Designing an antibody Fv against a HicB-like antitoxin domain

The chemical problem at this site is that charged and greasy groups sit side by side. A helix mixes carboxylates with leucine, valine and tryptophan, while the neighbouring strands and loops offer more acids, arginines and exposed backbone. A binder has to cover nonpolar surface without stranding the polar groups around it.

The target is a HicB-like antitoxin domain-containing protein from Chloroflexota: MNPKHYSMLIQWDPRDNIYVVTIPELAGCRTHGDTYEEAIKNALEVIELWIEDAQKAGEPIPQPTFAA

The starting Fv: VH: QVQLVQSGGEVKKPGASVKVSCKASGYTFKHVAISWVRQAPGQGLEWMGWINVNSGDTNYEQKFQGRVTMTTDTSTGTAYMELRSLTSDDTAVYYCARSKTPATPRYTNLNFNVWGQGTTVTVSS VL: DIQLTQSPDSLAVSLGERATINCKSSQSLFHENLNDNELAWYQQKPGQPPKLLIYWGSNRYSGVPDRFSGSGSGTDFTLTISSLQAEDVAVYYCQQSYSSTLTFGGGTKVDIK

In silico complex, binder last:
């Protein structure tokens, strides 16, 4: 599964002065970065970790979706 | 399966130091935070600190500041916690725990989905 | 530091009945921008490490049975076991990560009546 196929919701969080990335297809998959670019890089890595944990647990892996 | 395998139990004298290891087995040791949590006999869970595996940034609970050092060795996928100047009050099971997201001083939001088996440290005369 | 106070310290519940565990925080754990509460619940059985049950106040972790639910917001949180099973005998802990200094509640021991 290619991590770059999953959606990313990237939001500026003024409380903590960071960019937060949520992966809507993957329950509980969230990370952050100090820049937009760092947040995207971190998100790709956390998606990989999420998929690995699910594979090793024998849990289903949601497919990427095209959301409106 | 991702596992955290900790070093074996230890018996120490007051004033000594202990260094507990926590090895990630079976997957990536990057982009995670490792926390150390201890539990004295019959007591609850006590958070000691976290380390960001990529940056090496740490945040220690105030009561351990100055006595604890948390480090990582990315080449072996291992985290370490060293506690110095031991007293009998440090007798506990020491756990390492992993979160999928890194912690920084500005953003923590840690949920520990993977735990080590625990390391018993006994401090006695 | 953010203090977490759990109640009761222990409870005994008949098999199949509801168990309710409370966690009160000394300050709000609600993250307005993320619209979630930075509180987790863990189960610990004797001789075992804790296991994650609930994250962000109310989200059930993967593989956790439906009978476990988290509710509440801000300072007052509840873990509910809708129909207690024998394997649910354990100590339950709440944990906050709203602050960079994490804290756990004191724990609640759940036994079968």

No binding measurements enter this account; every structure and effect is predicted. Numbering is sequential along each chain, with binder residues marked VH or VL and unmarked residues belonging to the target. Each round is compared with the parent sequence, the best design so far.

Round 1. With VH R98Y, VH K100V and VL Y55D introduced, predicted affinity falls steeply. In the parent, both basic VH residues form salt bridges to D53 on the target helix, and the VL framework tyrosine lies against G28 and hydrogen-bonds to its backbone. The variant cannot be placed reliably, so stripping positive charge from beside D53 is only a plausible cause.

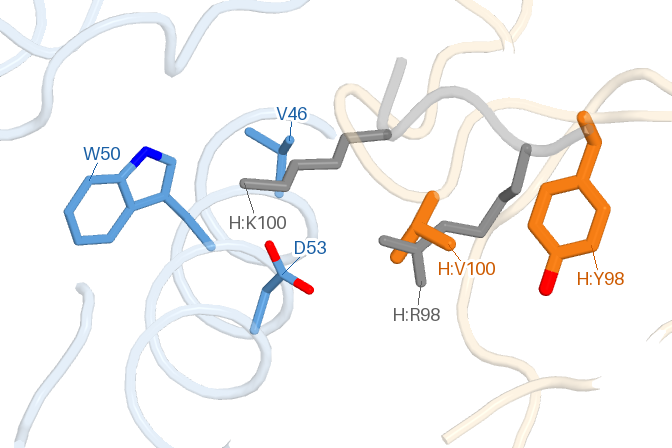
VH K100V and VH R98Y near target V46, W50 and D53, with old side chains gray, new ones orange and target residues blue. Dashes in these pictures mark polar contacts in a single prediction; only those that persist from model to model count as bonds in the text.

Round 2. The combination of VH R106F, VL D36N and VL Y55K is predicted to compromise affinity severely. VH R106, in CDR-H3, normally pairs with D34 and hydrogen-bonds to the N17 backbone, while VL D36, in CDR-L1, pairs with R30. Neither new side chain can make a salt bridge, and the tyrosine on G28 is gone too. Again, no dependable complex emerges.

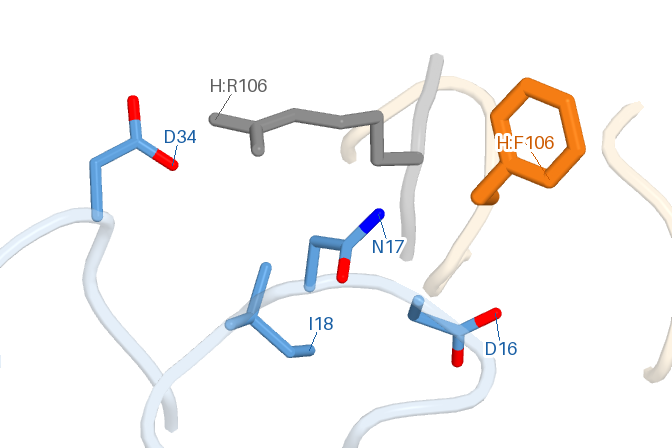
VH R106F, laid onto the earlier design's pose, near target D16, N17, I18 and D34.

Round 3. Against the parent sequence, VH K100I with VH T104S is predicted to bind more strongly. The isoleucine gives up the lysine's salt bridge to D53 but nestles among C29, V46, L49 and W50, a patch that probably suits a branched hydrocarbon better than a charge. VH R98 still serves D53, and the new serine hydrogen-bonds to H32. Either replacement could contribute, and both are carried forward.

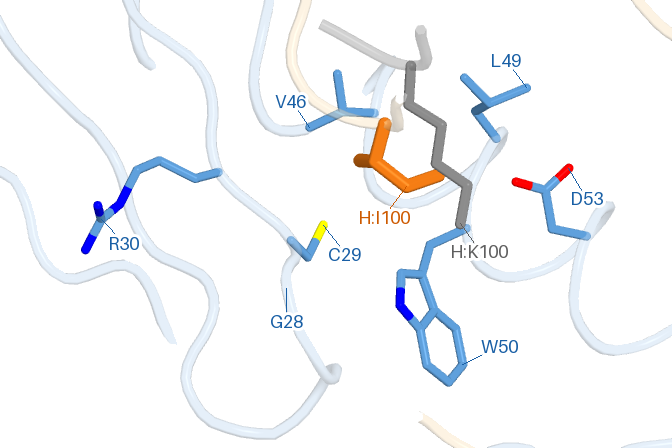
VH K100I beside target C29, V46, L49, W50 and D53.

Round 4. Given VH R106L, VH N109Q and VL R60Q, we would expect diminished binding. The leucine only grazes D16, abandoning the arginine's hold on N17, I18 and D34. A new hydrogen bond from VH Q109 to R30 apparently does not make up for that, and VL R60 had little contact to lose.

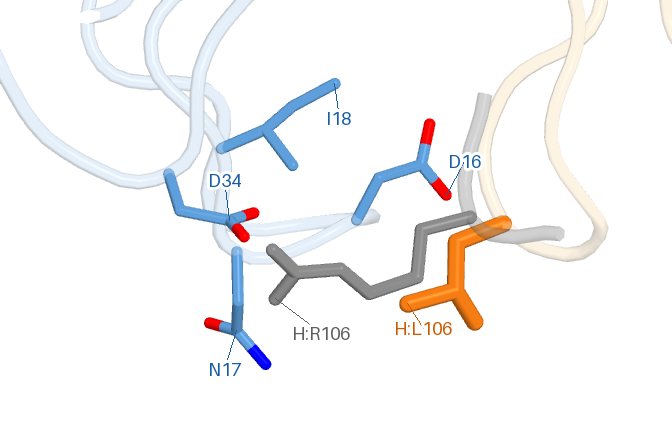
VH R106L near target D16, N17, I18 and D34.

Round 5. In the presence of VL H31N and VL D36Y, predicted binding appears essentially unaffected. The asparagine keeps the histidine's hydrogen bond to D13, though not its packing on R15. The tyrosine exchanges the salt bridge to R30 for a hydrogen bond and packing, suggesting that this CDR-L1 position need not be charged. The parent sequence stays.

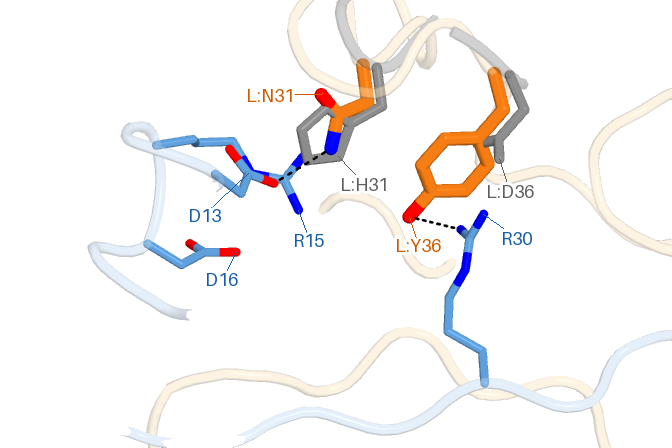
VL H31N and VL D36Y with target D13, R15, D16 and R30.

Round 6. Once VH I100D, VH P102V and VL W56I are introduced, computed affinity drops sharply. No trustworthy pose is found, but a carboxylate would be a poor fit among V46, L49 and W50, with D53 close by. The proline that rests on T31 and the CDR-L2 tryptophan that covers T22, G28 and R30 are removed as well, so the cause may be shared.

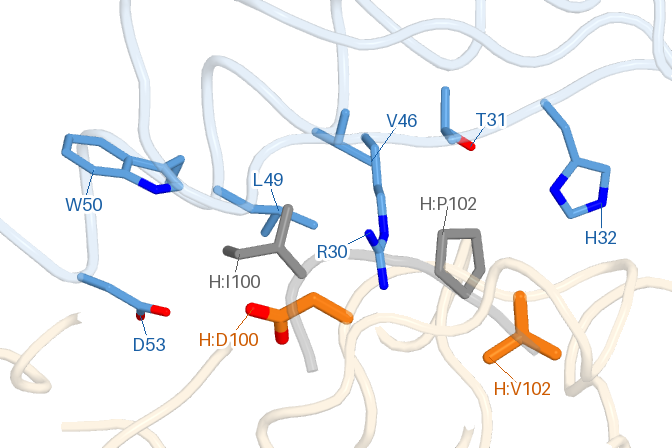
VH I100D and VH P102V near target T31, V46, L49, W50 and D53.

Round 7. The replacements VH R106I, VL Y55N and VL Y98V lower predicted affinity. The isoleucine leans on D16 but cannot reproduce the arginine's polar links to N17 and D34. The asparagine hardly reaches G28, where the tyrosine both packed and hydrogen-bonded. These losses probably matter more than that of VL Y98's faint contact with R15.

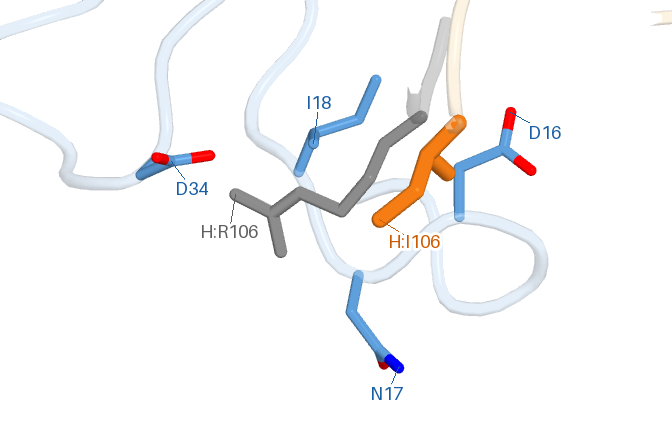
VH R106I near target D16, N17, I18 and D34.

Round 8. Compared with the parent sequence, VH S104T, VH N111I and VL N33H together give stronger predicted binding. The restored threonine now both hydrogen-bonds to H32 and packs against it. The isoleucine reaches G28, where the asparagine had no lasting contact, and the histidine stays on P14 while its backbone hydrogen-bonds to Q11. The gain may come from these small additions together, and all three enter the parent sequence.

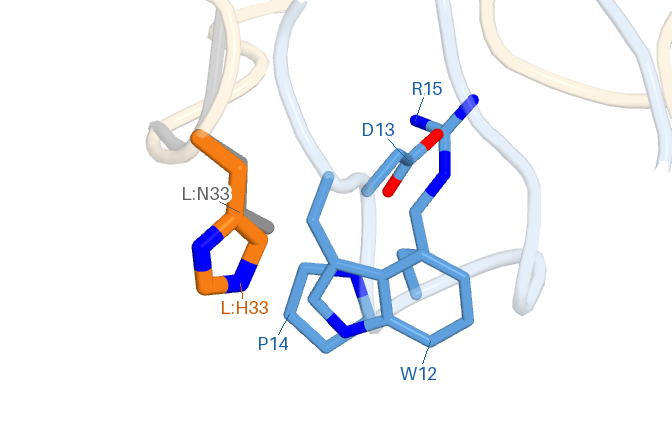
VL N33H beside target W12, D13, P14 and R15.

Round 9. Given VH R106M, VH N109V and VL H31D, the expectation is greatly diminished binding. The methionine lies against R15 and D16, leaving the arginine's partners N17, I18 and D34. The aspartate gains a salt bridge to R15 but loses the hydrogen bond to D13, an acid that may repel it. The valine, like the asparagine before it, only brushes R30.

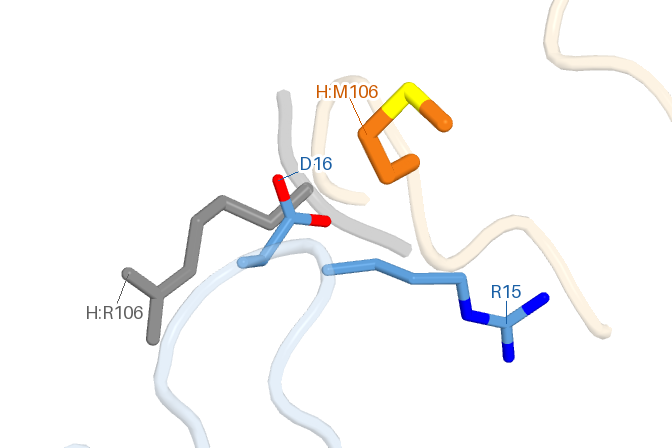
VH R106M near target R15 and D16, with the old binder laid onto the new pose.

Round 10. With VH Y27W and VL Y55M present, modelled binding appears weaker. Both rings at VH 27, in CDR-H1, merely skim the helix. The methionine still covers A27 and G28 but has no hydroxyl to offer the G28 backbone, and CDR-H3 loses packing on G28, C29 and T31. Nonpolar cover alone may be insufficient at VL 55.

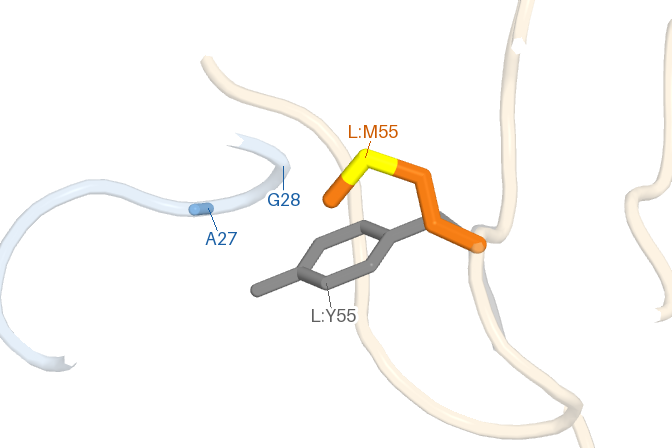
VL Y55M against target A27 and G28.

Round 11. With VH T101L and VL Y61A introduced, predicted affinity falls a long way. The leucine still packs on R30 but loses the threonine's hydrogen bond to its backbone, and the alanine is too short to reach A27 as the CDR-L2 tyrosine did. Other CDR-H3 contacts with I18, C29 and L49 also lapse, hinting that the loop seats less well.

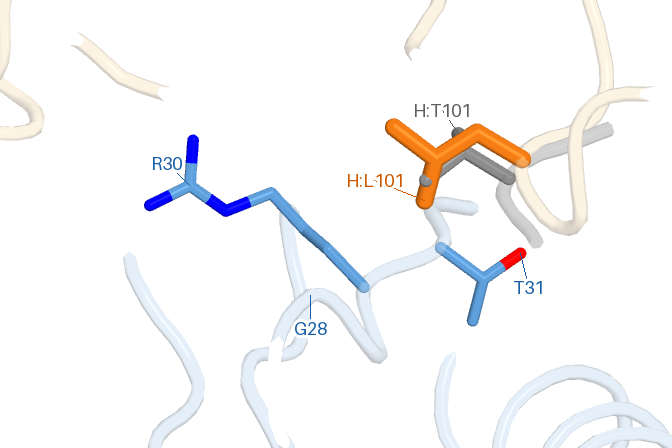
VH T101L near target G28, R30 and T31.

Round 12. The set VH N109L, VH I111T and VL Y55W heavily compromises predicted affinity. The threonine drops the isoleucine's contact with G28, while the tryptophan touches G28 but loses both A27 and the backbone hydrogen bond. The leucine only grazes R15 and R30. A poorer fit around the target's glycine, which has no side chain to shield its backbone, is a likely explanation.

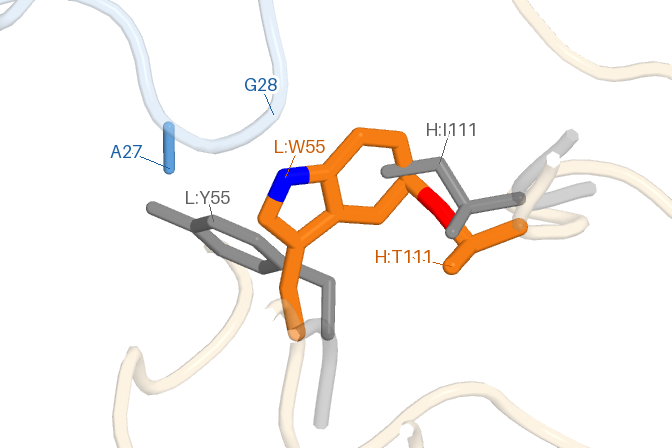
VL Y55W and VH I111T near target A27 and G28.

Round 13. Next to the parent sequence, VH R98E, VH Y107Q and VL Y61F make a far weaker predicted binder. The glutamate sets a negative charge beside D53, where the arginine made a salt bridge, so repulsion is likely. The glutamine keeps I18 but gives up the tyrosine's packing on V20 and H32. The phenylalanine preserves the contact with A27.

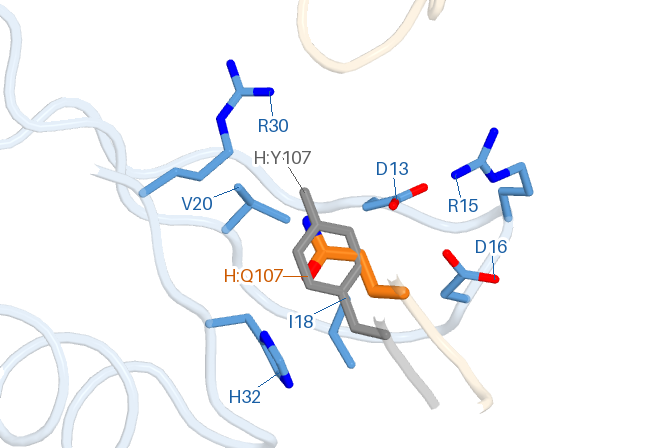
VH Y107Q among target I18, V20, R30 and H32.

Round 14. Given VH Y27W, VH P102H and VL L34F, we would expect much poorer binding. The phenylalanine actually extends the leucine's contacts from Q11 and V20 to D13 and R30, and the tryptophan remains peripheral. The histidine, however, loses the proline's snug fit on T31, and VH I100 comes away from C29 and W50. Losing the rigid proline, or fitting in larger rings, may unsettle CDR-H3.

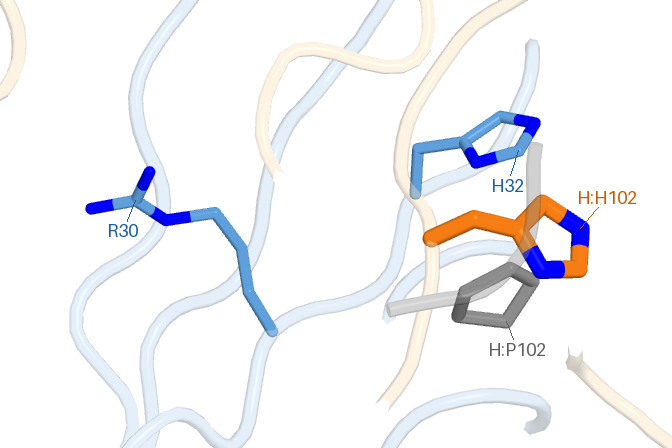
VH P102H near target R30 and H32, with the old binder laid onto the new pose.

Round 15. In the presence of VH Y27I, VH K30R and VL W56N, predicted binding appears diminished. The arginine turns a glancing contact with E48 into a salt bridge, and the isoleucine stays at the fringe of the helix. The asparagine cannot span T22, G28 and R30 as the broad indole did, which probably outweighs the new ion pair.

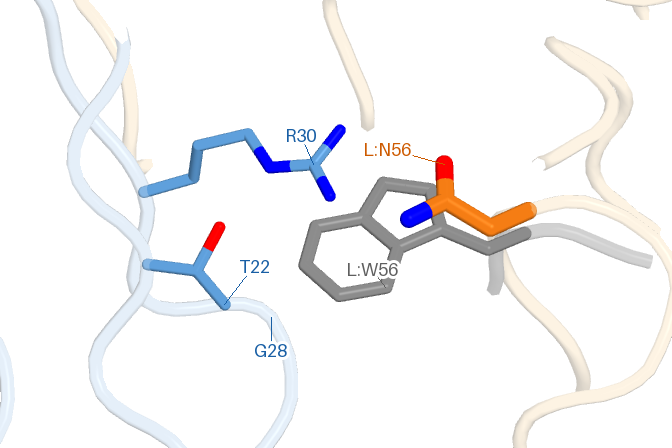
VL W56N near target T22, G28 and R30.

Round 16. With VH G26E, VH N109L and VL D36T introduced, computed affinity rises. The leucine now packs on R30, the threonine trades the aspartate's salt bridge for a hydrogen bond to it, and VH Y107 gains a hydrogen bond there too. The glutamate loses the glycine's backbone bond to K56 and finds no steady partner, so its contacts explain no benefit. Since VH N109L also featured in round 12, its value may depend on its neighbours. All three are carried forward.

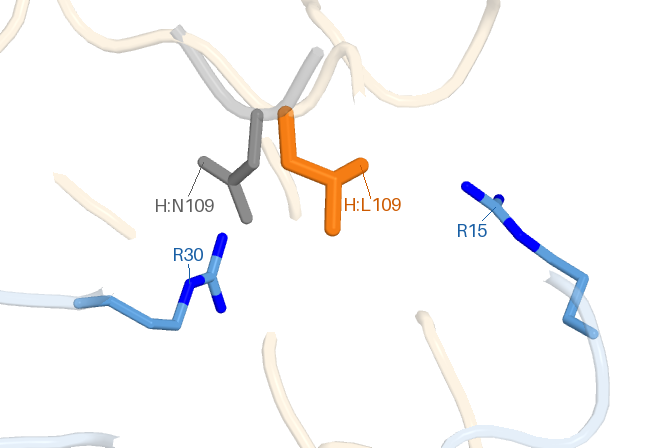
VH N109L near target R15 and R30.

Round 17. The pair VH Y27N and VH R98N is predicted to cut affinity drastically. In the current parent, the tyrosine lies along E48, L49 and E52 and hydrogen-bonds to E48, while the arginine packs on L49 and pairs with D53. Neither asparagine holds on to the target, and VH N113 lets go of D53. The short amides presumably cannot reach the helix.

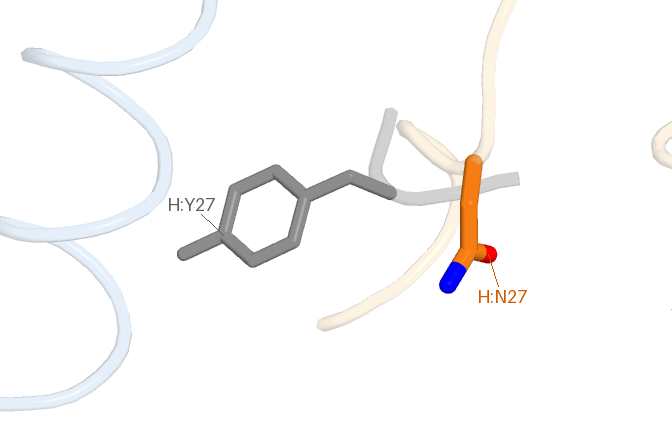
VH Y27N, with the old binder laid onto the new pose and no target residue close enough to draw.

Round 18. Against the parent sequence, VH R98F, VH T101Q and VH Y107F are predicted to bind far more weakly. The phenylalanines make no lasting contact, forfeiting the arginine's salt bridge to D53 and the tyrosine's grip on I18, R30 and H32. The glutamine hydrogen-bonds to the backbone of G28 instead of R30. The whole binder shifts, so these losses cannot be read independently.

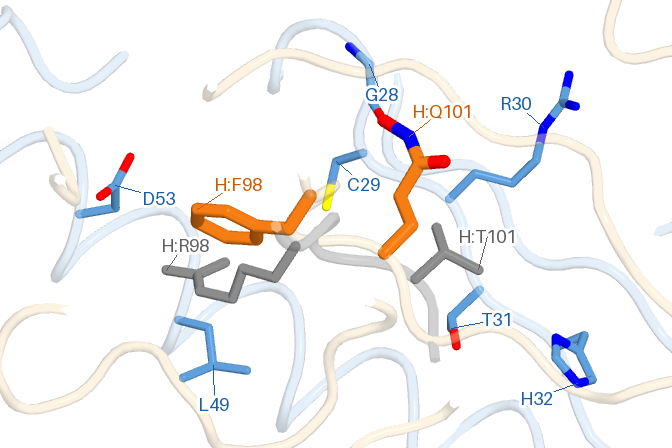
VH T101Q and VH R98F near target G28, R30, L49 and D53.

The best design overall comes from round 16 and is predicted to bind far better than the start, with a confidently modelled interface. It carries VH G26E, K100I, N109L and N111I, and VL N33H and D36T.

Its sequence is: VH: QVQLVQSGGEVKKPGASVKVSCKASEYTFKHVAISWVRQAPGQGLEWMGWINVNSGDTNYEQKFQGRVTMTTDTSTGTAYMELRSLTSDDTAVYYCARSITPATPRYTLLIFNVWGQGTTVTVSS VL: DIQLTQSPDSLAVSLGERATINCKSSQSLFHEHLNTNELAWYQQKPGQPPKLLIYWGSNRYSGVPDRFSGSGSGTDFTLTISSLQAEDVAVYYCQQSYSSTLTFGGGTKVDIK

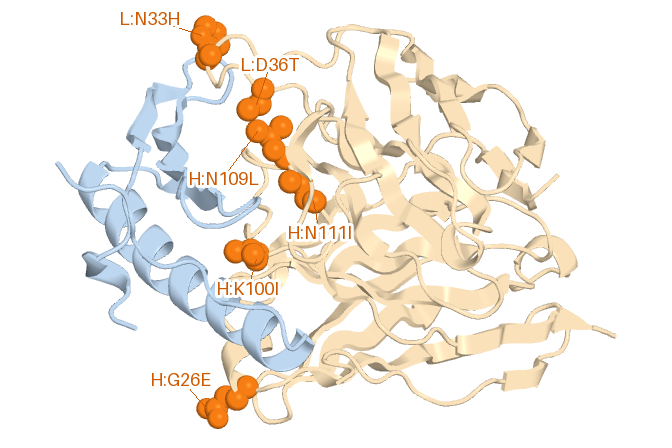
The final complex, with the target pale blue, the binder pale orange and side chains that differ from the start as orange spheres.

Because the replacements always came in groups, what this target wants is an inference from the pattern. On the helix, the predictions favor an arginine at VH 98 for D53, an isoleucine at VH 100 for V46, L49 and W50, and a tyrosine at VH 27 along E48 and E52. Across the strands they favor an arginine at VH 106 for N17 and D34, a threonine at VH 101 for the R30 backbone, a proline at VH 102 and a tyrosine at VH 107 over I18 and H32.

Around G28 and R30, they favor tyrosine at VL 55 for its ring and hydroxyl, and tryptophan at VL 56 for its breadth. Leucine at VH 109 can cover R30, and a neutral hydrogen-bonding residue suffices at VL 36. VL 31 suits a neutral donor to D13, such as histidine or asparagine. The predictions argue against placing acids near D53 or the hydrophobic patch, shrinking the aromatics over G28, and swapping side chains that bond to the target's backbone for ones that merely pack.